The target is the ABM domain-containing protein from Dictyostelium, and the binder is an antibody Fv (VH plus VL, each numbered sequentially along its own chain).

Target sequence: MSSTQQVNVLAIASCKPEFTQEFIEFFKTIVKESRKEKGMIKYDLNQDSVNPNVFYVCEEYKSMADFEFHKTTPHFLSMVKYVEGKVESLEIKLMKPIE
Starting design, the first reference: VH: QVQLVQSGGEVKKPGASVKVSCKASGYGSQLYAISWVRQAPGQGLEWMGWISLLSGFTNYEQKFQGRVTMTTDTSTGTAYMELRSLTSDDTAVYYCARSFYGGIAVGEGDGDDVWGQGTTVTVSS VL: DIQLTQSPDSLAVSLGERATINCKSSQSVYDDPYGKDLLAWYQQKPGQPPKLLIYWASTRASGVPDRFSGSGSGTDFTLTISSLQAEDVAVYYCQQGNFDSSTFGGGTKVDIK

Backbone model:
Amino acid sequence: MSSTQQVNVLAIASCKPEFTQEFIEFFKTIVKESRKEKGMIKYDLNQDSVNPNVFYVCEEYKSMADFEFHKTTPHFLSMVKYVEGKVESLEIKLMKPIE
Amino acid sequence: QVQLVQSGGEVKKPGASVKVSCKASGYGSQLYAISWVRQAPGQGLEWMGWISLLSGFTNYEQKFQGRVTMTTDTSTGTAYMELRSLTSDDTAVYYCARSFYGGIAVGEGDGDDVWGQGTTVTVSS
Amino acid sequence: DIQLTQSPDSLAVSLGERATINCKSSQSVYDDPYGKDLLAWYQQKPGQPPKLLIYWASTRASGVPDRFSGSGSGTDFTLTISSLQAEDVAVYYCQQGNFDSSTFGGGTKVDIK
């Protein structure tokens, strides 16, 4: 993949039901800090329309290097620590835009 | 808890290549990078590079640029390090280690520093 | 690349006495986003992988005894063992790292006098 090709990411998290409201409040901070990154095009938190404990993070990065840089940030570290023990499953899909 | 299990030791001749595997297990392991670090007998630690388990993105130490290739198999959570054109100077124990990023050392409470057991590579004629 | 120079190369210290190990970097290792110096210390015993002691220059890793402490900032860093124990005989390494690369110091061997 070209170092300048846009990278799209879909993260799918199922949190433990008792942490649903806490998850929303915590991730508002993650969204805010992630959107400040130079290489970030989009970082949006979405809740599943039916299952309130299921969340989708829709992300778009200018390059793969920018996605990997995102994973070096203090807000990413904070998110990694937060999901441990509170999230039942986590899937991450790396995608490329279709022209 | 994340665990790193490496492939067994190898004996190689000069000019050959070696490929060492490092299997990461445990919840959230795809969120971390794997650093490769080697240690020649009686010598210090030498950082070789890192690879993202999720994306396969790599950064190599300049000394190894052109001789090293790091890859991943995301379906098994396995990182690989291949070192080519071996000389006797490449005789070492090769470690994989979980790094938060790019070799940034972070020791979390329940996310302690994680190293593989090491893989001894001996290069001799 | 950032170079790390450790001193001394070896150190002999009596049981219960203070051991001091220095690490100097060729450039600042301070990371603005973290607000931290990205400098770590490791202990390595023969036949074992390294074990993290200190990260972010002064933060003790989980399970590490209180006698280990890190200090310093910018380019000059110190690992202190306040009261050396027999099990502290090892080689100690500093490490710095960022997104692009990482470097280890040359190591300091600590022995009982």
């Amino acid at each position: 993949m070209s170092s300048t090709q846009q990278v799209n990411v879909l993260a799918i998290a199922s949190c433990k039901p008792e942490f649903t409201q806490e998850f929303i409040e915590f991730f508002k901070t993650i969204v805010k800090e992630s959107r400040k990154e130079k290489g970030m095009i989009k970082y949006d938190l979405n809740q599943d329309s039916v299952n309130p404990n299921v969340f989708y993070v829709c992300e778009e990065y200018k390059s793969m290097a920018d996605f990997e840089f995102h994973k070096t940030t203090p807000h990413f570290l904070s998110m990694v620590k937060y999901v441990e023990g509170k999230v039942e499953s986590l899937e991450i899909k790396l995608m490329k835009p279709i022209e | 808890q994340v665990q790193l299990v490496q492939s067994g030791g190898e004996v190689k001749k000069p000019g050959a290549s070696v490929k060492v595997s490092c299997k990461a297990s445990g919840y959230g392991s795809q969120l971390y990078a794997i650093s490769w670090v080697r240690q020649a007998p009686g010598q210090g630690l030498e950082w070789m590079g890192w690879i993202s388990l999720l994306s396969g993105f790599t950064n190599y130490e300049q000394k190894f640029q052109g001789r090293v290739t790091m890859t991943t198999d995301t379906s098994t959570g396995t990182a690989y390090m291949e070192l080519r054109s071996l000389t006797s100077d490449d005789t070492a124990v090769y470690y994989c280690a979980r790094s938060f990023y790019g070799g940034i050392a972070v020791g979390e409470g329940d996310g302690d520093d994680v190293w593989g057991q090491g893989t001894t590579v001996t290069v001799s004629s | 690349d950032i170079q790390l120079t450790q001193s001394p190369d070896s150190l002999a210290v009596s049981l219960g006495e203070r051991a001091t190990i220095n690490c100097k970097s060729s450039q600042s290792v301070y990371d603005d986003p973290y607000g931290k110096d990205l400098l770590a210390w490791y202990q390595q015993k023969p036949g074992q992988p390294p074990k993290l002691l200190i990260y972010w220059a002064s933060t003790r890793a989980s399970g590490v005894p209180d006698r280990f402490s890190g200090s310093g900032s910018g380019t000059d860093f110190t690992l202190t063992i306040s009261s050396l124990q027999a099990e502290d005989v090892a080689v100690y390494y500093c490490q710095q790292g960022n997104f692009d690369s990482s470097t280890f110091g040359g190591g300091t061997k600590v022995d009982i006098k």

Everything below, structures and binding effects alike, was computed; none of it was measured at the bench.

The first variant carried VH S55D. S55 sits in CDR-H2, where it touched the target's M64 and hydrogen-bonded to the target's E68. For S55D, the predicted affinity flag was DOWN. D55 lost both contacts and lay against L94 instead, and the hydrogen bond from VH S52 to E68 went too. The likely reason is charge: an acidic side chain was put next to an acidic E68. The reference stayed as it was.

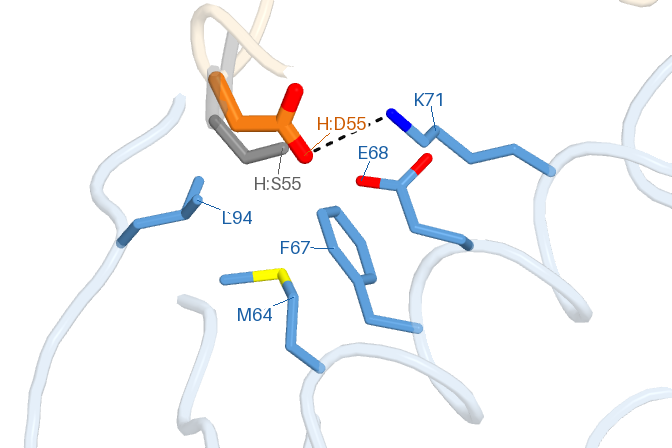
Close-up of VH S55D, old side chain gray and new one orange, with target residues M64, F67, E68, K71 and L94 in blue. Only one of the repeated predictions is pictured each time, with dashes for its possible hydrogen bonds; some don't hold up in repeat predictions, and the text doesn't count them.

Next came VL Y34L, in CDR-L1. Y34 hydrogen-bonded to the backbone of the target's T72 and touched T73 and P74. There is reason to expect that Y34L makes binding to the target weaker. In the model L34 kept only P74. Leucine has no hydroxyl, so it can't replace the tyrosine's hydrogen bond, which probably explains the predicted drop. The reference was unchanged.

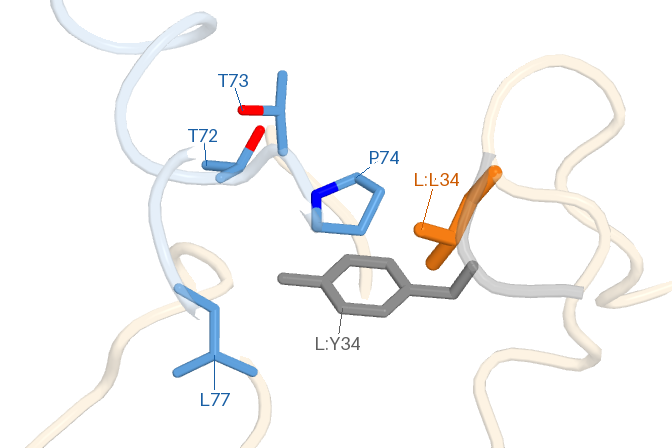
Close-up of VL Y34L, with target residues T72, T73, P74 and L77.

The third variant was VH Y27T, in CDR-H1. Y27 sat at the edge of the interface, in only light contact with the target's V87, E88, S89 and L90. Relative to the reference, Y27T is predicted to bind worse. T27 did touch V87, and nearby VH Q30 picked up a hydrogen bond to the backbone of L90, but VH F57 and VL F99 both lost contact with A65. Perhaps the smaller side chain simply covered less of the target, though the mix of gains and losses doesn't settle it. The reference stood.

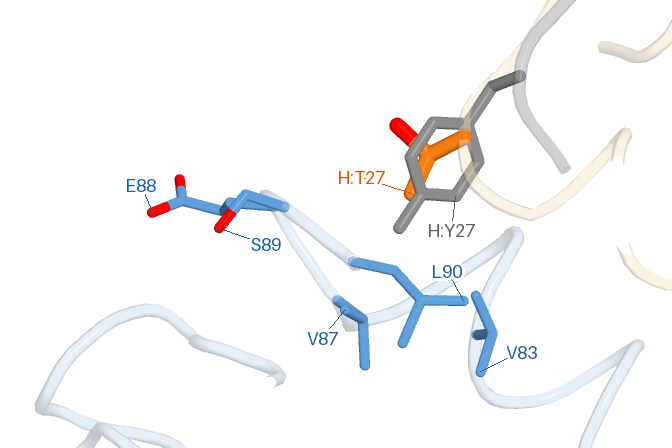
Close-up of VH Y27T, with target residues V83, V87, E88, S89 and L90.

Then two substitutions together: VH F100L in CDR-H3 and VL P33L in CDR-L1. F100 touched the target's T72 and L77, and P33 touched P74. Predicted affinity flag for the pair: UP. L100 kept L77 but dropped T72, while L33 kept P74 and added F69. Leucine is a good match for greasy neighbors like L77 and F69, which may be why the pair was favored, but the two were never separated, so neither gets the credit. This double variant became the new reference.

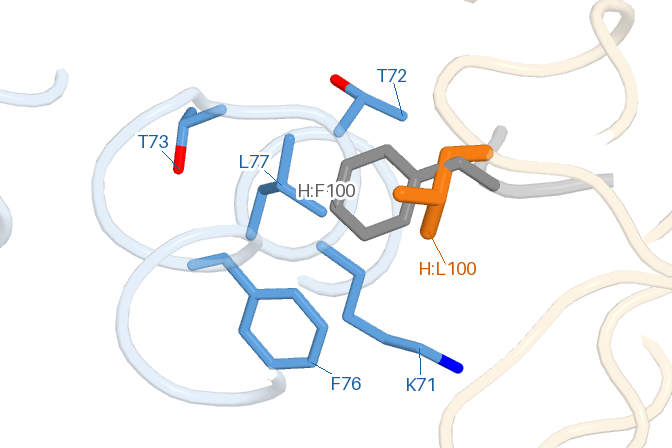
Close-up of VH F100L, with target residues K71, T72, T73, F76 and L77.

VH Y101G followed, one position along in CDR-H3. Y101's one target contact was with T72. There is reason to expect that Y101G makes binding to the target stronger. That isn't obvious from the model, because G101 was left only grazing K71 and T72. The contacts don't explain the predicted gain; at most they suggest that the tyrosine wasn't contributing much. Y101G was carried forward into the reference.

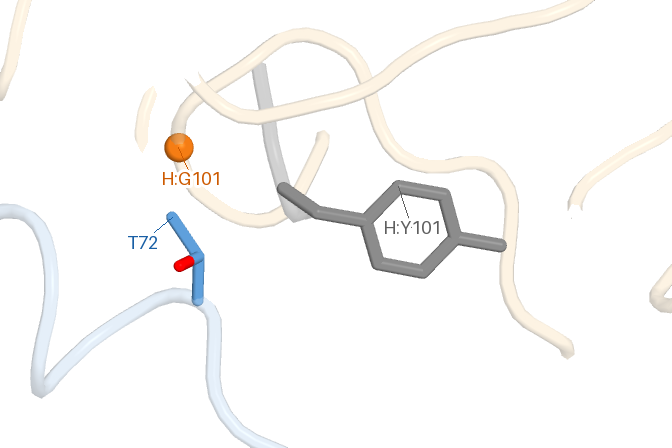
Close-up of VH Y101G, with target residue T72.

Another pair: VH F57I in CDR-H2 with VL F99G in CDR-L3. F57 lay against the target's M64, A65 and E68, and F99 against A65, E68 and F69, so both rings shared one patch. Relative to the reference, the pair is predicted to bind much worse. I57 held on to M64 and E68 but lost A65, while G99 had no lasting contact at all. Removing that much aromatic surface is the likely cause, though the pair can't say how the loss divides. The reference was kept.

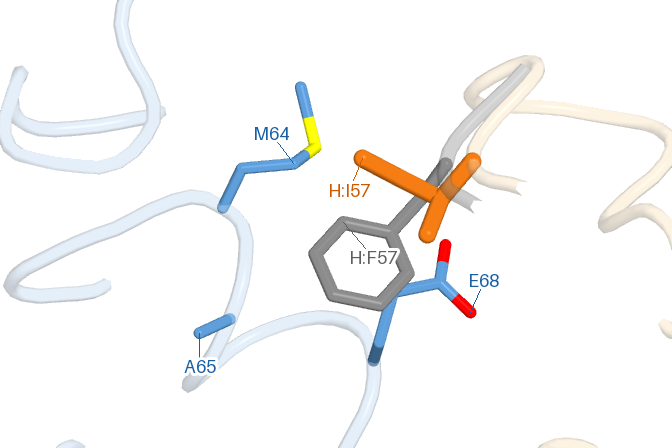
Close-up of VH F57I, with target residues M64, A65 and E68.

VH F57R changed the same CDR-H2 position alone, with F57 still touching M64, A65 and E68 in the reference. For F57R, the predicted affinity flag was DOWN, by a wide margin. The model couldn't place R57 reliably, so there are no new contacts to read. A plausible reading is that a charged, flexible chain is a poor substitute for an aromatic ring beside M64 and A65, even with the acidic E68 close by. The reference didn't move.

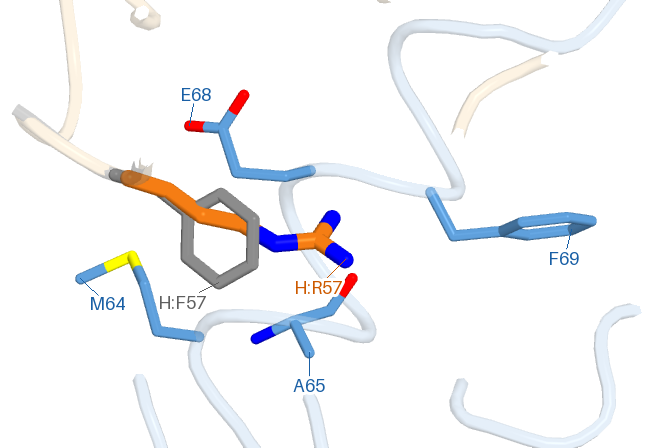
Close-up of VH F57R, the variant laid onto the earlier design's pose, with target residues M64, A65, E68 and F69.

VH L31M went back to CDR-H1. In the reference, L31 touched the target's V80 and L90. There is reason to expect that L31M makes binding to the target weaker. M31 touched F76 instead and lost both earlier partners. Both side chains are hydrophobic, so polarity isn't the issue; methionine's different shape and greater flexibility may suit this spot less well. The reference stayed.

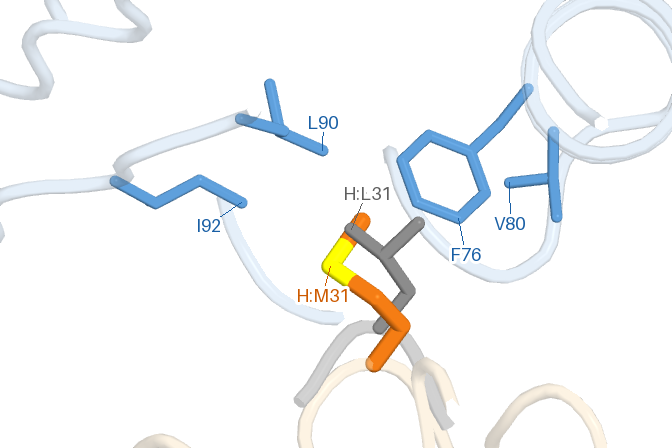
Close-up of VH L31M, with target residues F76, V80, L90 and I92.

Next, VH S52N in CDR-H2. S52 hydrogen-bonded to two target residues, E68 and K71. Relative to the reference, S52N is predicted to bind much worse. N52 kept the bond to E68 but lost the one to K71, and VH L54 came away from F67. Asparagine can also hydrogen-bond, so the larger side chain may just fit less well here. A few new contacts elsewhere, such as VH W50 with E68, evidently didn't make up for it in the prediction. No change to the reference.

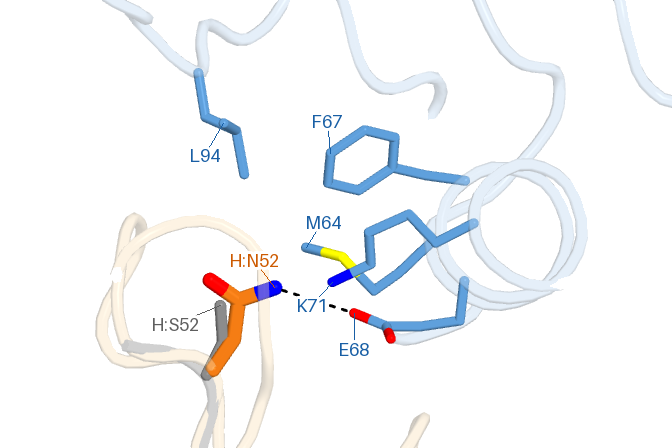
Close-up of VH S52N, the old binder laid onto the new pose, with target residues M64, F67, E68, K71 and L94.

VH S55G returned to the CDR-H2 serine that touched M64 and hydrogen-bonded to E68. Predicted affinity flag for S55G: DOWN, again by a wide margin. G55 only brushed L94. VH L31 gained F76, and the backbone of VH L54 gained a hydrogen bond to K71, yet the prediction still fell sharply. Glycine has no side chain to offer E68, which is the simplest explanation. The reference held.

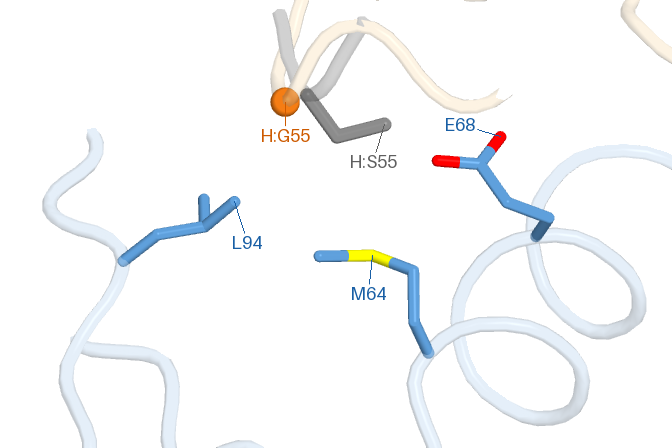
Close-up of VH S55G, with target residues M64, E68 and L94.

Then a CDR-H1 pair, VH Y27I with VH Y32T. Y27 was in light contact with V87, E88, S89 and L90, and Y32 hydrogen-bonded to the target's E84. There is reason to expect that the pair makes binding to the target much weaker. I27 just grazed V87, and T32 had no lasting contact, so the bond to E84 was gone. Losing two tyrosines, with their size and hydroxyls, probably hurt, but the shares can't be separated. The reference was retained.

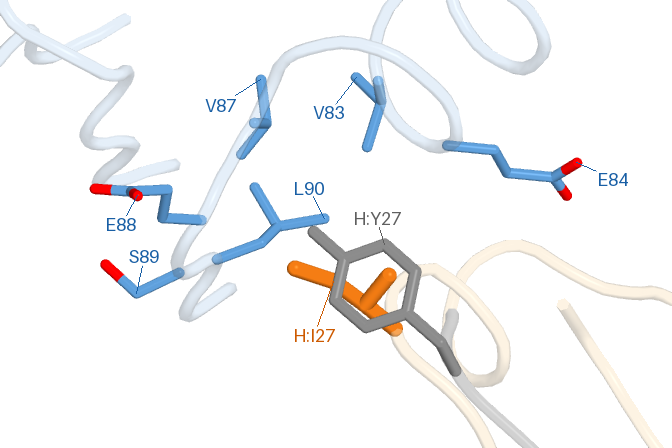
Close-up of VH Y27I, with target residues V83, E84, V87, E88, S89 and L90.

VH L31I and VH S55A were made together. L31 touched V80 and L90 from CDR-H1; S55, in CDR-H2, touched M64 and hydrogen-bonded to E68. Relative to the reference, this pair is predicted to bind much worse. Neither new side chain could be placed with any certainty. Alanine can't make the serine's side-chain hydrogen bond, which may account for some of the drop, but the two substitutions weren't separated, so the part played by each remains unknown. The reference stayed put.

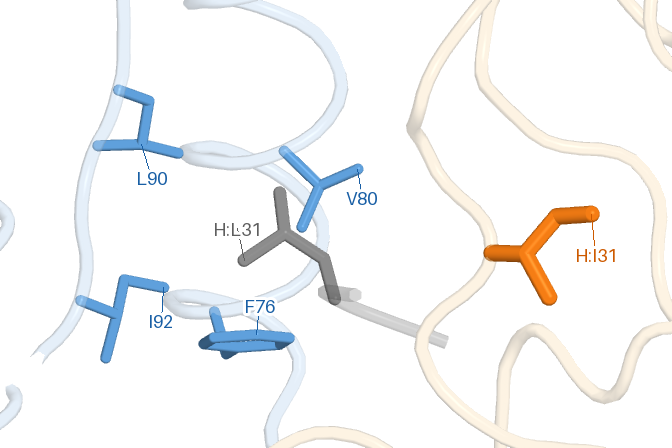
Close-up of VH L31I, the variant laid onto the earlier design's pose, with target residues F76, V80, L90 and I92.

VH G28L was also in CDR-H1, where G28 had no lasting contact with the target. For G28L, the predicted affinity flag was UP. L28 reached both E84 and L90. A hydrophobic side chain where there had been none probably gave L90 a new greasy partner. G28L joined the reference.

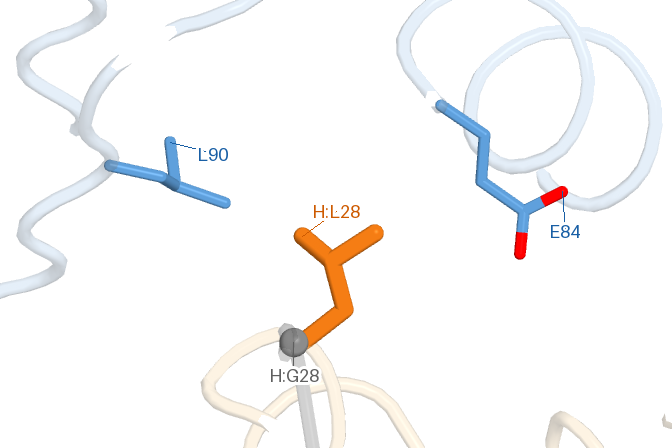
Close-up of VH G28L, with target residues E84 and L90.

VH S55R put a large basic residue in place of the serine that touched M64 and hydrogen-bonded to E68. There is reason to expect that S55R makes binding to the target much weaker. Opposite charge might have drawn R55 to E68, but the model showed no lasting contact with the target. Arginine is probably too bulky for a place that held a small serine. The reference was unchanged.

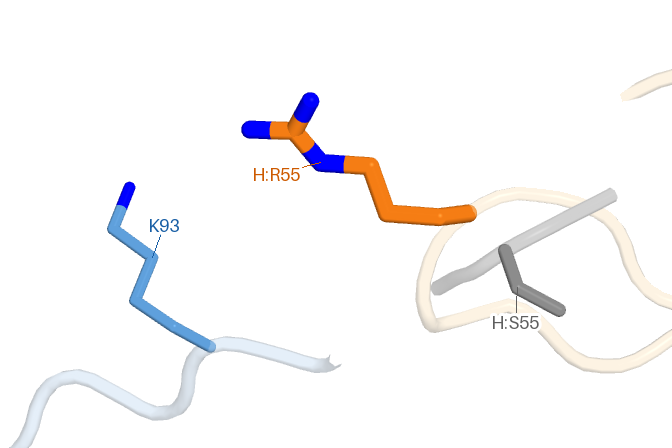
Close-up of VH S55R, the old binder laid onto the new pose, with target residue K93.

Another variant paired VH Y27G with VH S52N. In the current reference, Y27 hydrogen-bonded to the backbone of V87 and touched L90, while S52 hydrogen-bonded to E68 and K71. Relative to the reference, the pair is predicted to bind much worse. G27 made no lasting contact, N52 again kept E68 but not K71, and VH L54 again lost F67. Glycine removes everything the tyrosine side chain offered, and S52N had already looked poor alone, but the pair doesn't show how much each cost. The reference was kept.

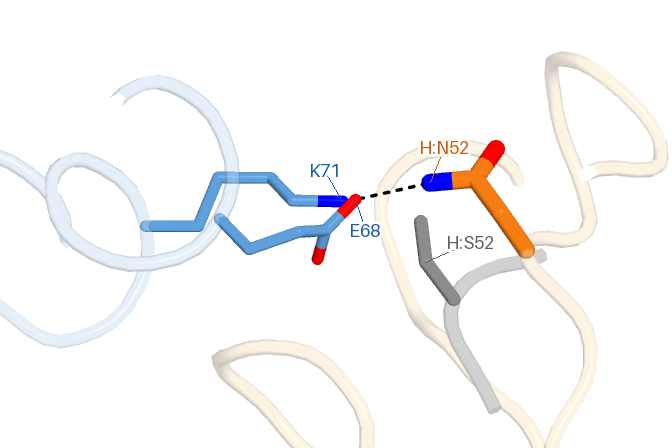
Close-up of VH S52N, with target residues E68 and K71.

That leaves the reference with VH G28L, F100L and Y101G plus VL P33L as the best design overall, predicted to bind far better than the start.

Best design: VH: QVQLVQSGGEVKKPGASVKVSCKASGYLSQLYAISWVRQAPGQGLEWMGWISLLSGFTNYEQKFQGRVTMTTDTSTGTAYMELRSLTSDDTAVYYCARSLGGGIAVGEGDGDDVWGQGTTVTVSS VL: DIQLTQSPDSLAVSLGERATINCKSSQSVYDDLYGKDLLAWYQQKPGQPPKLLIYWASTRASGVPDRFSGSGSGTDFTLTISSLQAEDVAVYYCQQGNFDSSTFGGGTKVDIK

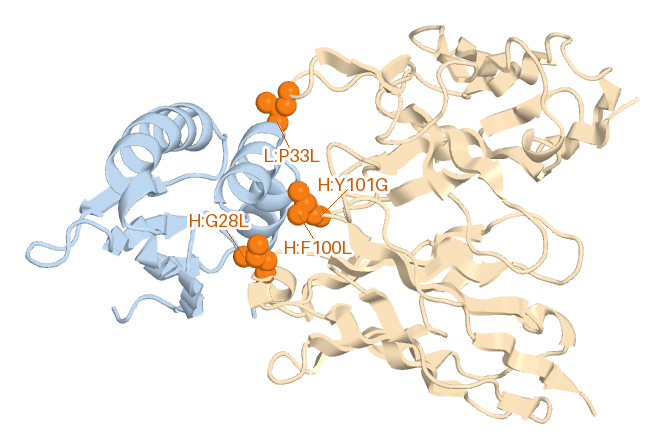
The whole complex, target pale blue and binder pale orange, with the side chains that differ from the start as orange spheres.

So what does this target seem to want? The predictions favor small hydroxyl side chains in CDR-H2. At VH 55, D, G and R all looked worse alone, as did A alongside L31I, so serine is the one to keep for E68 and M64. At VH 52, serine is favored over asparagine, apparently because it serves both E68 and K71.

Around those serines, the predictions favor hydrophobic and aromatic cover. VH F57 looks important against M64 and A65, and arginine there is best avoided. VL F99 touches the same patch, but it was only changed together with F57I. In CDR-H1, leucine is favored at VH 28, near L90, and at VH 31, near V80 and L90; methionine at 31 looked worse, and isoleucine is unproven because it came with S55A. Tyrosine is favored at VH 27, most clearly over threonine, and at VL 34, where leucine lost the hydrogen bond to T72's backbone.

Leucines at VH 100 and VL 33 are favored as a pair near L77, F69 and P74. Glycine at VH 101 is favored too, a reminder that a contact in the model isn't always worth keeping.